# A nanobody against a BLUF domain protein

The target, a BLUF domain-containing protein from an Acetobacteraceae bacterium: MSAALRRLCYFSQSLIEGSAEAKAQEIERLLAVARRVNAEMSVTGMLMTSEDCFAQILEGTPEAVGEIYGRIRQDGRHAGVTLLRDDPVADRAFAGWAMRSVHSLSWPQLAAMRPQPLYERLNALATEPAAPQ

The starting nanobody: DVQLVESGGGLVQAGGSLGLSCAASGTISNVMFMGWYRQAPGKQREMVATSARNGRLEYADSAKGRFTISRDNAKNTVYLQMNSLKPEDTAVYYCNYIILRPGNDLEFYWGQGTQVTVSS

Here is the predicted structure of the unmutated complex.
Amino acid sequence: MSAALRRLCYFSQSLIEGSAEAKAQEIERLLAVARRVNAEMSVTGMLMTSEDCFAQILEGTPEAVGEIYGRIRQDGRHAGVTLLRDDPVADRAFAGWAMRSVHSLSWPQLAAMRPQPLYERLNALATEPAAPQ
Amino acid sequence: DVQLVESGGGLVQAGGSLGLSCAASGTISNVMFMGWYRQAPGKQREMVATSARNGRLEYADSAKGRFTISRDNAKNTVYLQMNSLKPEDTAVYYCNYIILRPGNDLEFYWGQGTQVTVSS
């Protein structure tokens, strides 16, 4: 089969609750697993997080992206997983897999947007050069 | 199984104020967000203000400092106080409840909308 690349974008409503410390701990547990698994499967991309939202772009082989997205859809730490794009691509846009806090992400605002403008906004945020926060 | 009824819309002069309310009835459980959205003719619906289950409030940039969302959980009612109204606030305002269902699915419930018209 082809070694073609797949790029997938989704967003979801975070169900992570609790004190700031408890939420930070849960995010760290998520990141520890995600970094290891994505590296093992050669999946690159960007996870963007806020108080109430996850948004992510994933890249890799069709099989690897499918496996990772399948696990994501079953994860109990979020709800309303909404697929925005899922396309074959020629080249990776991301060198590795990373996480970024984007405090301006608001799940209720994103859920009101039409898919194409929403994808364009998330893609811009994911590929934006990091700024000090 | 959830019905939302808005009230409080109308015509107001620029600089004026209006208060909207939204009463929810039916089988109300696992409400993740209560909020207000608006849609002007020819535009996409946009979030105005939301109140999350954990008490967090969020406002669109255009509403910040002028609008205040509040809720009365005992009455399953959410409110929007709108001050310093501008003609660009003219829209149909919709109440919205977002409910978590089994399987981590989210369902949106919408009111019928209430017209707010701000004249110059």

The site comprised a helical stretch of the target (W107, P108, Q109, A112), the strand residue Q13, and loops carrying L15, E51, D52 and H78 to G80. The nanobody met it with all three CDRs and some framework residues. Numbering runs sequentially along each chain, without an antibody scheme.

All structures and binding effects here were computed, and none was measured. Each round made substitutions in the working design, the best nanobody up to that point, and was judged against it.

## CDR3 and the arginine of CDR2

In round 1, L106V in CDR3 was predicted to be neutral. Valine lay against the target's A79, G80 and W107, as leucine had, so a smaller hydrophobic side chain seemed adequate there. The working design kept leucine.

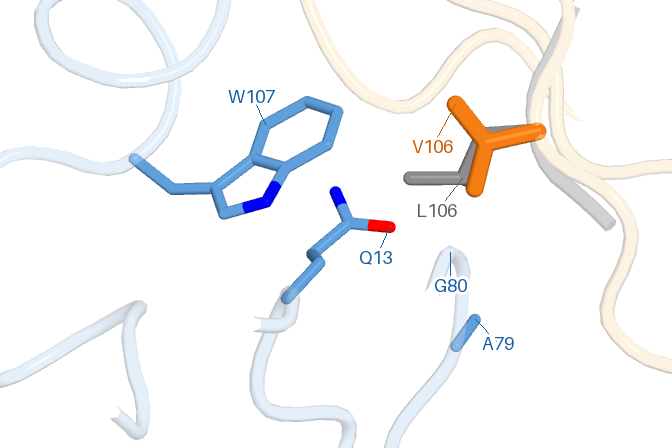
L106V beside target Q13, A79, G80 and W107, with the old side chain gray, the new one orange and target residues blue. Dashes in these pictures mark polar contacts in a single prediction; the description keeps to bonds found in a majority of the models.

Round 2 combined M32F, N104D and L106R, and the variant ranked far lower. It could not be placed reliably on the target. Beforehand, binder M32 had grazed target Q13 and L15, while binder N104 had hydrogen-bonded to the backbone of target H78 and G80. New charges at 104 and the largely nonpolar site around 106 may have been unwelcome, but no single substitution could be blamed.

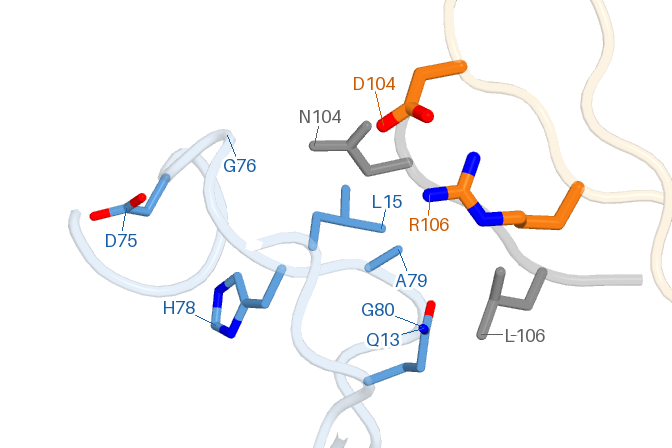
L106R and N104D laid onto the earlier design's pose, near target Q13, H78, A79 and G80.

R53P, in round 3, was predicted to be severely damaging. The CDR2 arginine had formed a salt bridge with target E17, and without it no dependable pose emerged. Proline removes the charge and restricts the backbone, and either effect could have mattered.

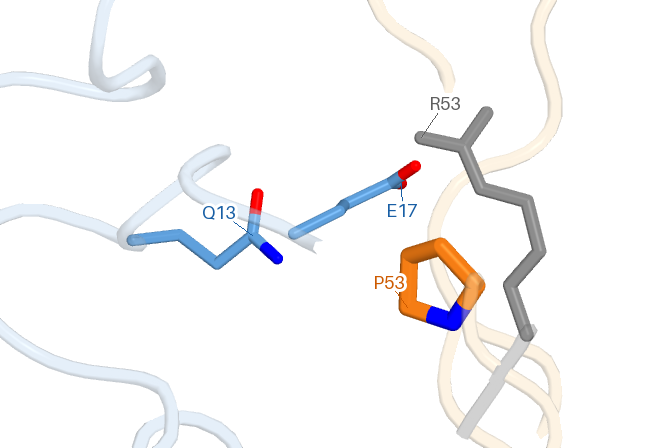
R53P with target Q13 and E17.

Round 4 tried N104M alone, giving what was expected to be a weaker binder. Its position on the target was uncertain. Methionine cannot reproduce the asparagine's side-chain hydrogen bond to the backbone of target H78, a plausible reason for the decline.

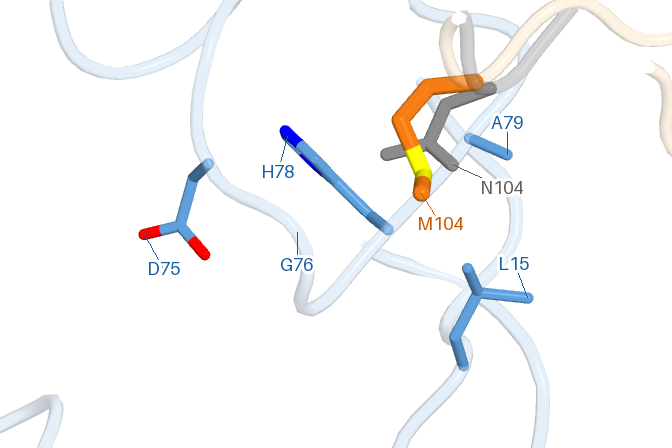
N104M near target D75, G76, H78 and A79.

The round 5 variant, carrying R53Y, I98T and L106F, ranked far lower. Tyrosine could not keep the salt bridge to target E17, and the other substitutions altered two CDR3 residues that had touched target W107. With no credible pose, their effects could not be separated.

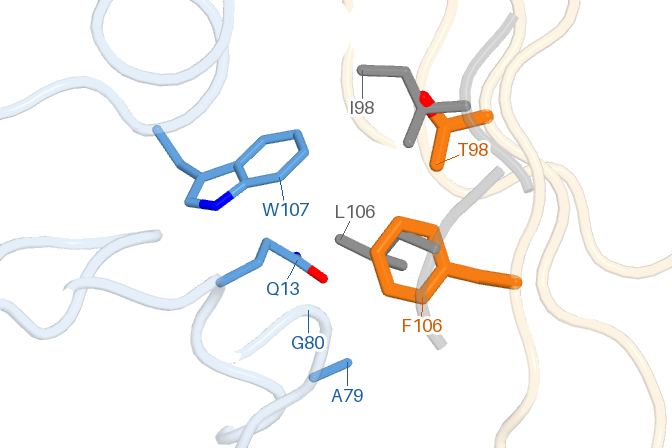
L106F and I98T laid onto the earlier design's pose, with target Q13, A79, G80 and W107.

## Around the target's W107 and P108

In round 6, E58L in CDR2 was predicted to be tolerated, with no real gain. The glutamate had hydrogen-bonded to target S106 while sitting near the similarly charged target D52. Leucine gave up both the bond and the repulsion and rested against target P108, so the effects may have cancelled. The working design remained the starting sequence.

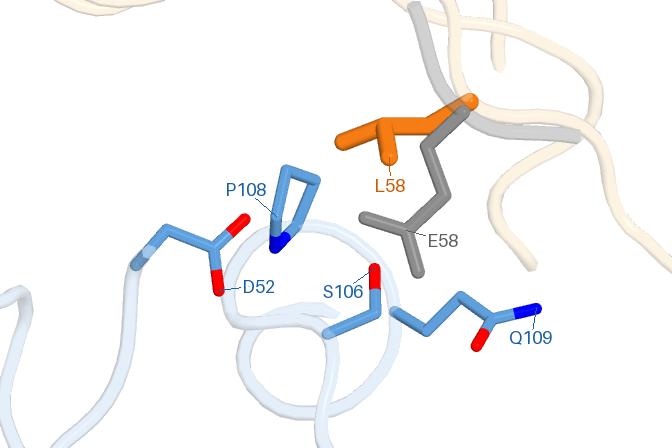
E58L among target D52, S106, P108 and Q109.

F108Q, at the end of CDR3, was predicted to be beneficial in round 7. Phenylalanine had leaned on target W107 and A111, whereas glutamine only brushed them. Lighter contact does not itself explain a gain, though a polar residue may have suited this edge of the interface better. F108Q entered the working design.

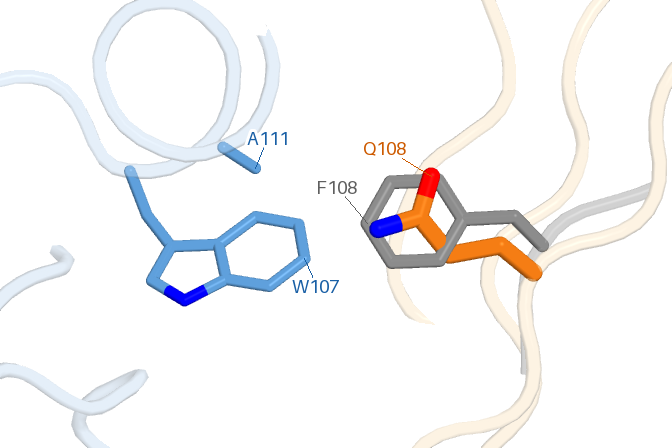
F108Q beside target W107 and A111.

Round 8 added S29F, I98T and D105I, and the result ranked higher. Binder T98 touched target W107 as isoleucine had, while binder positions 29 and 105 made no lasting target contact before or after. The contacts therefore left the gain unexplained, although an effect on loop shape was possible. All three substitutions were carried forward.

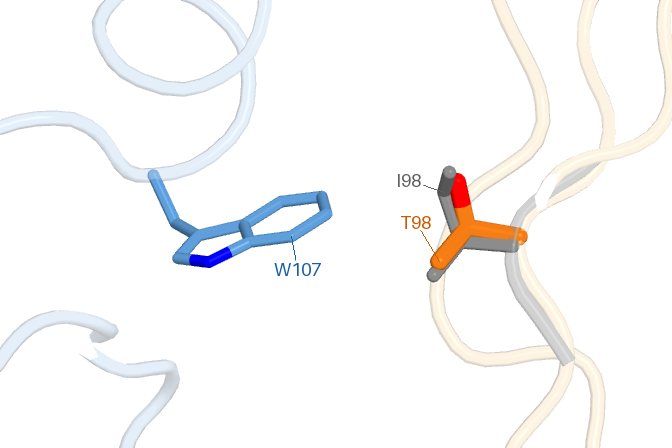
I98T next to target W107.

## The acidic loop and the W107 surface

Round 9, R56G, was predicted to be deleterious. The CDR2 arginine had lain against target E51, and glycine lost that contact, although framework M47 newly reached target P108. A long, positive side chain probably suited this acidic loop, and glycine may also have loosened CDR2.

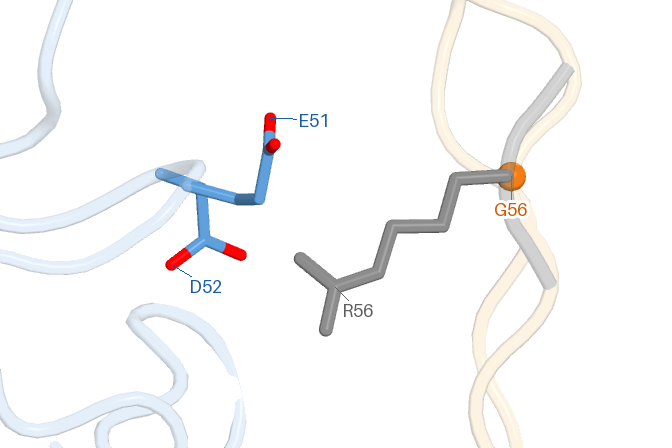
R56G near target E51 and D52.

Round 10 reversed three earlier changes with F29S, T98I and Q108F, and the variant was expected to be a much weaker binder. Binder F108 regained its contacts with target W107 and A111, I98 still touched W107, and S29 stayed clear of the target. More hydrophobic contact had thus not made a better design. The result supported the earlier substitutions as a group without dividing the credit.

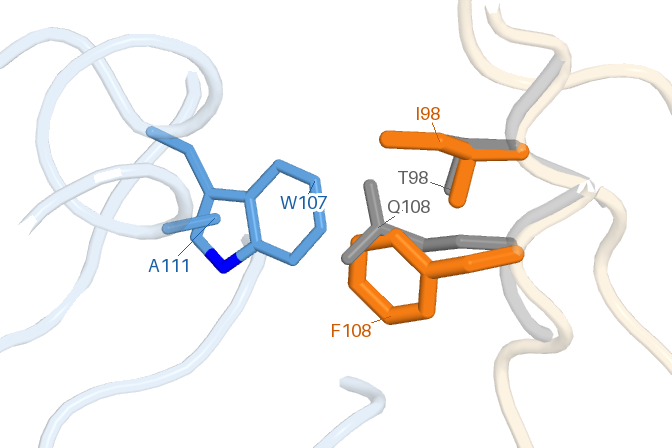
Q108F and T98I with target W107 and A111.

## CDR3 at H78 to G80, and the flank of CDR2

In round 11, L106P ranked far lower. Leucine by then reached target Q13 as well as A79, G80 and W107. Proline kept all of these except Q13, and binder E58 lost a hydrogen bond to target Q109. Since valine had been tolerated without reaching Q13, proline's constraint on the backbone seemed a likelier cause than its short reach.

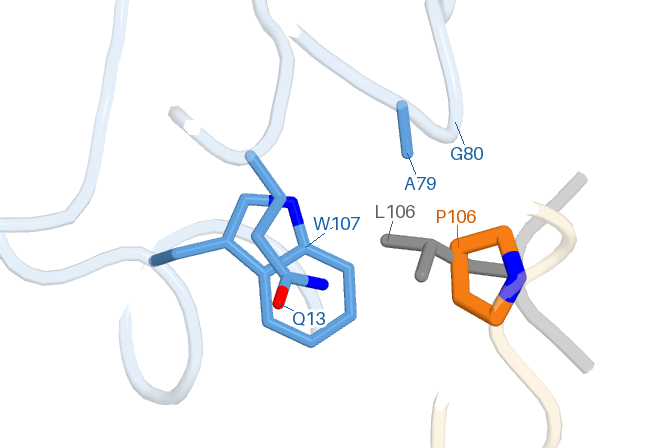
L106P with target Q13, A79, G80 and W107.

Together, T50S, R56I and L106N were predicted to be highly damaging in round 12. The variant found no well-defined pose. Serine trimmed a binder residue that had touched target P108, isoleucine removed the positive charge beside target E51, and asparagine put a polar group against target W107. Any of them could have contributed.

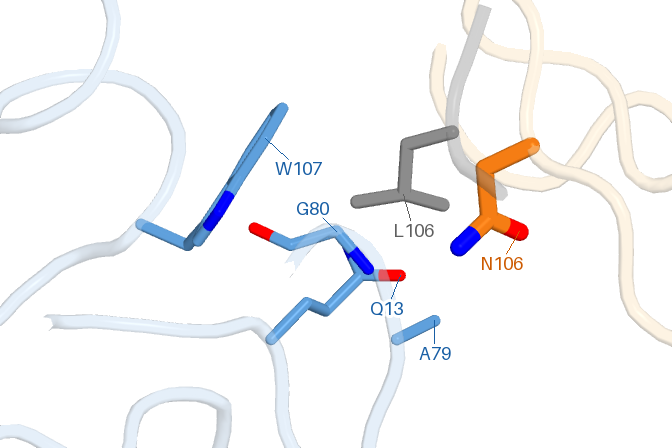
L106N laid onto the earlier design's pose, near target Q13, A79, G80 and W107.

Round 13 tested N104D by itself, and it was predicted to be strongly deleterious. Aspartate preserved the contact with target A79 and the main-chain hydrogen bond with G80, but lost the bond to the backbone of H78. Asparagine's amide can donate a hydrogen bond, whereas a carboxylate of nearly the same shape cannot. The negative charge near target D75 may have added to the cost.

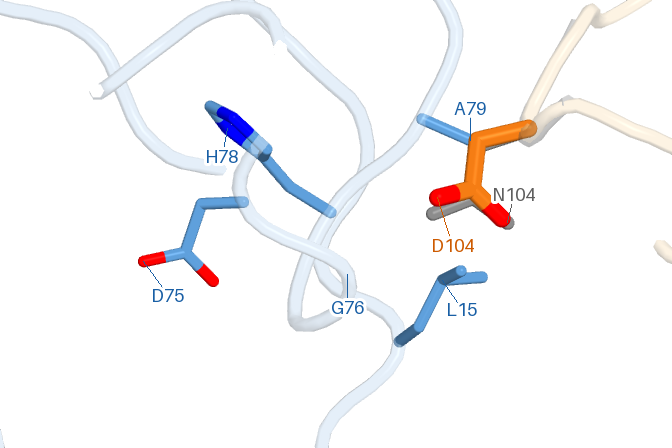
N104D near target D75, G76, H78 and A79.

With E58R, round 14 ranked far lower. Arginine formed a salt bridge with target D52 and touched target S106, and binder M47 gained contact with target P108, but the glutamate's hydrogen bonds to target S106 and Q109 disappeared. Leucine had been tolerated here in an earlier design, so lost bonds may not have been the whole story. Arginine's length, or its charge so near binder R56, may have fitted poorly.

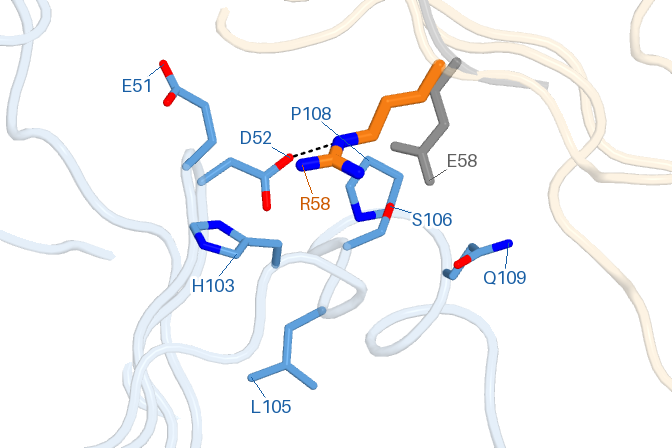
E58R with target E51, D52, S106, P108 and Q109.

L106F on its own was predicted to be advantageous in round 15. Phenylalanine touched the same target residues as leucine (Q13, A79, G80 and W107), and its broad ring may have covered them more fully.

The rest of the interface shifted too. Binder N54 gained a hydrogen bond to target D52, while binder F33 and E58 no longer lay close to that aspartate, and framework Y37 lost its bond to the backbone of target P108. L106F joined the working design. Its failure in round 5 may therefore have come from R53Y or from the different background sequence.

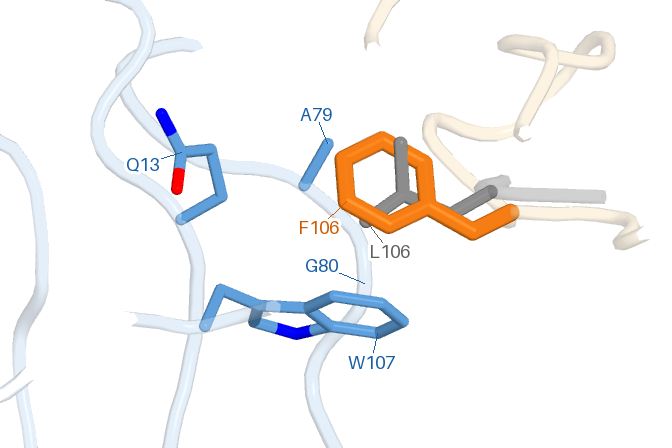
L106F against target Q13, A79, G80 and W107.

## The CDR3 tip and the neighbors of Q13

Round 16, N104A, produced what was expected to be a weaker binder. Alanine kept the contact with target A79 and the main-chain bond to G80 but not the bond to H78, and a new contact between binder T98 and target W107 did not compensate. Methionine, aspartate and alanine all lacked a side-chain hydrogen bond donor, which suggested that this was asparagine's contribution.

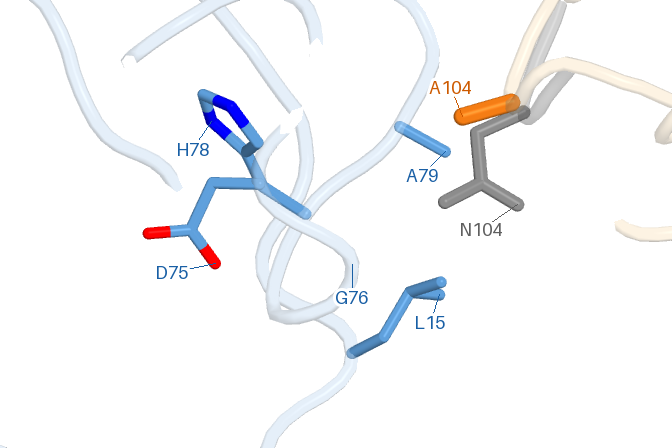
N104A near target D75, G76, H78 and A79.

In round 17, F33L, Y59M and L100M together ranked far lower. No trustworthy pose was obtained. Binder F33 had spanned target Q13, W107 and P108, while binder Y59 and L100 had only skimmed target Q109 and A79, respectively. Loss of the central ring at 33 was the natural suspect, but it was never tested alone.

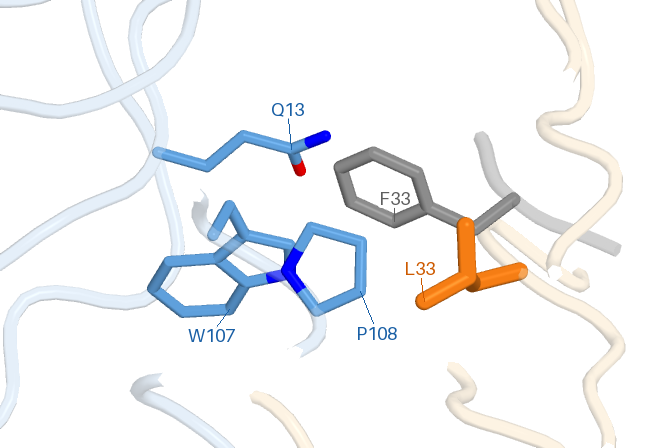
F33L with target Q13, W107 and P108.

## The interface as a whole

The best design overall came from round 15 and carried S29F, I98T, D105I, L106F and F108Q. It ranked far higher than the start, and its interface was modelled with confidence.

Its sequence: DVQLVESGGGLVQAGGSLGLSCAASGTIFNVMFMGWYRQAPGKQREMVATSARNGRLEYADSAKGRFTISRDNAKNTVYLQMNSLKPEDTAVYYCNYTILRPGNIFEQYWGQGTQVTVSS

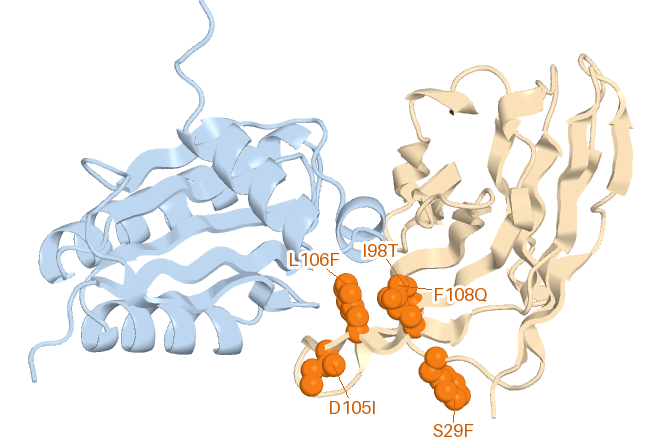
The whole final complex, with the target pale blue, the binder pale orange and the side chains that differ from the start as orange spheres.

The predictions favored a hydrophobic center over target Q13 and W107, supplied by binder F33 and F106. Position 106 accepted valine or leucine but did best with phenylalanine. Around this center, binder M32, T50, M47 and Y37 lay against target L15, P108, Q109 and A112, respectively. At binder position 108, glutamine was preferred to phenylalanine despite making less contact.

The polar anchors were binder N104, bonded to the backbone of target H78 and G80, and CDR2 beside the acidic loop. There binder R56 ended in a salt bridge with target E51, while binder N54 and E58 hydrogen-bonded to target D52 and S106. Binder R53 also appeared worth keeping, although its salt bridge was absent from the final interface.

The models argued against proline at binder positions 53 and 106, glycine at 56, and each replacement tried for N104, above all aspartate. They also disfavored arginine at 58, even though it formed a salt bridge with the target.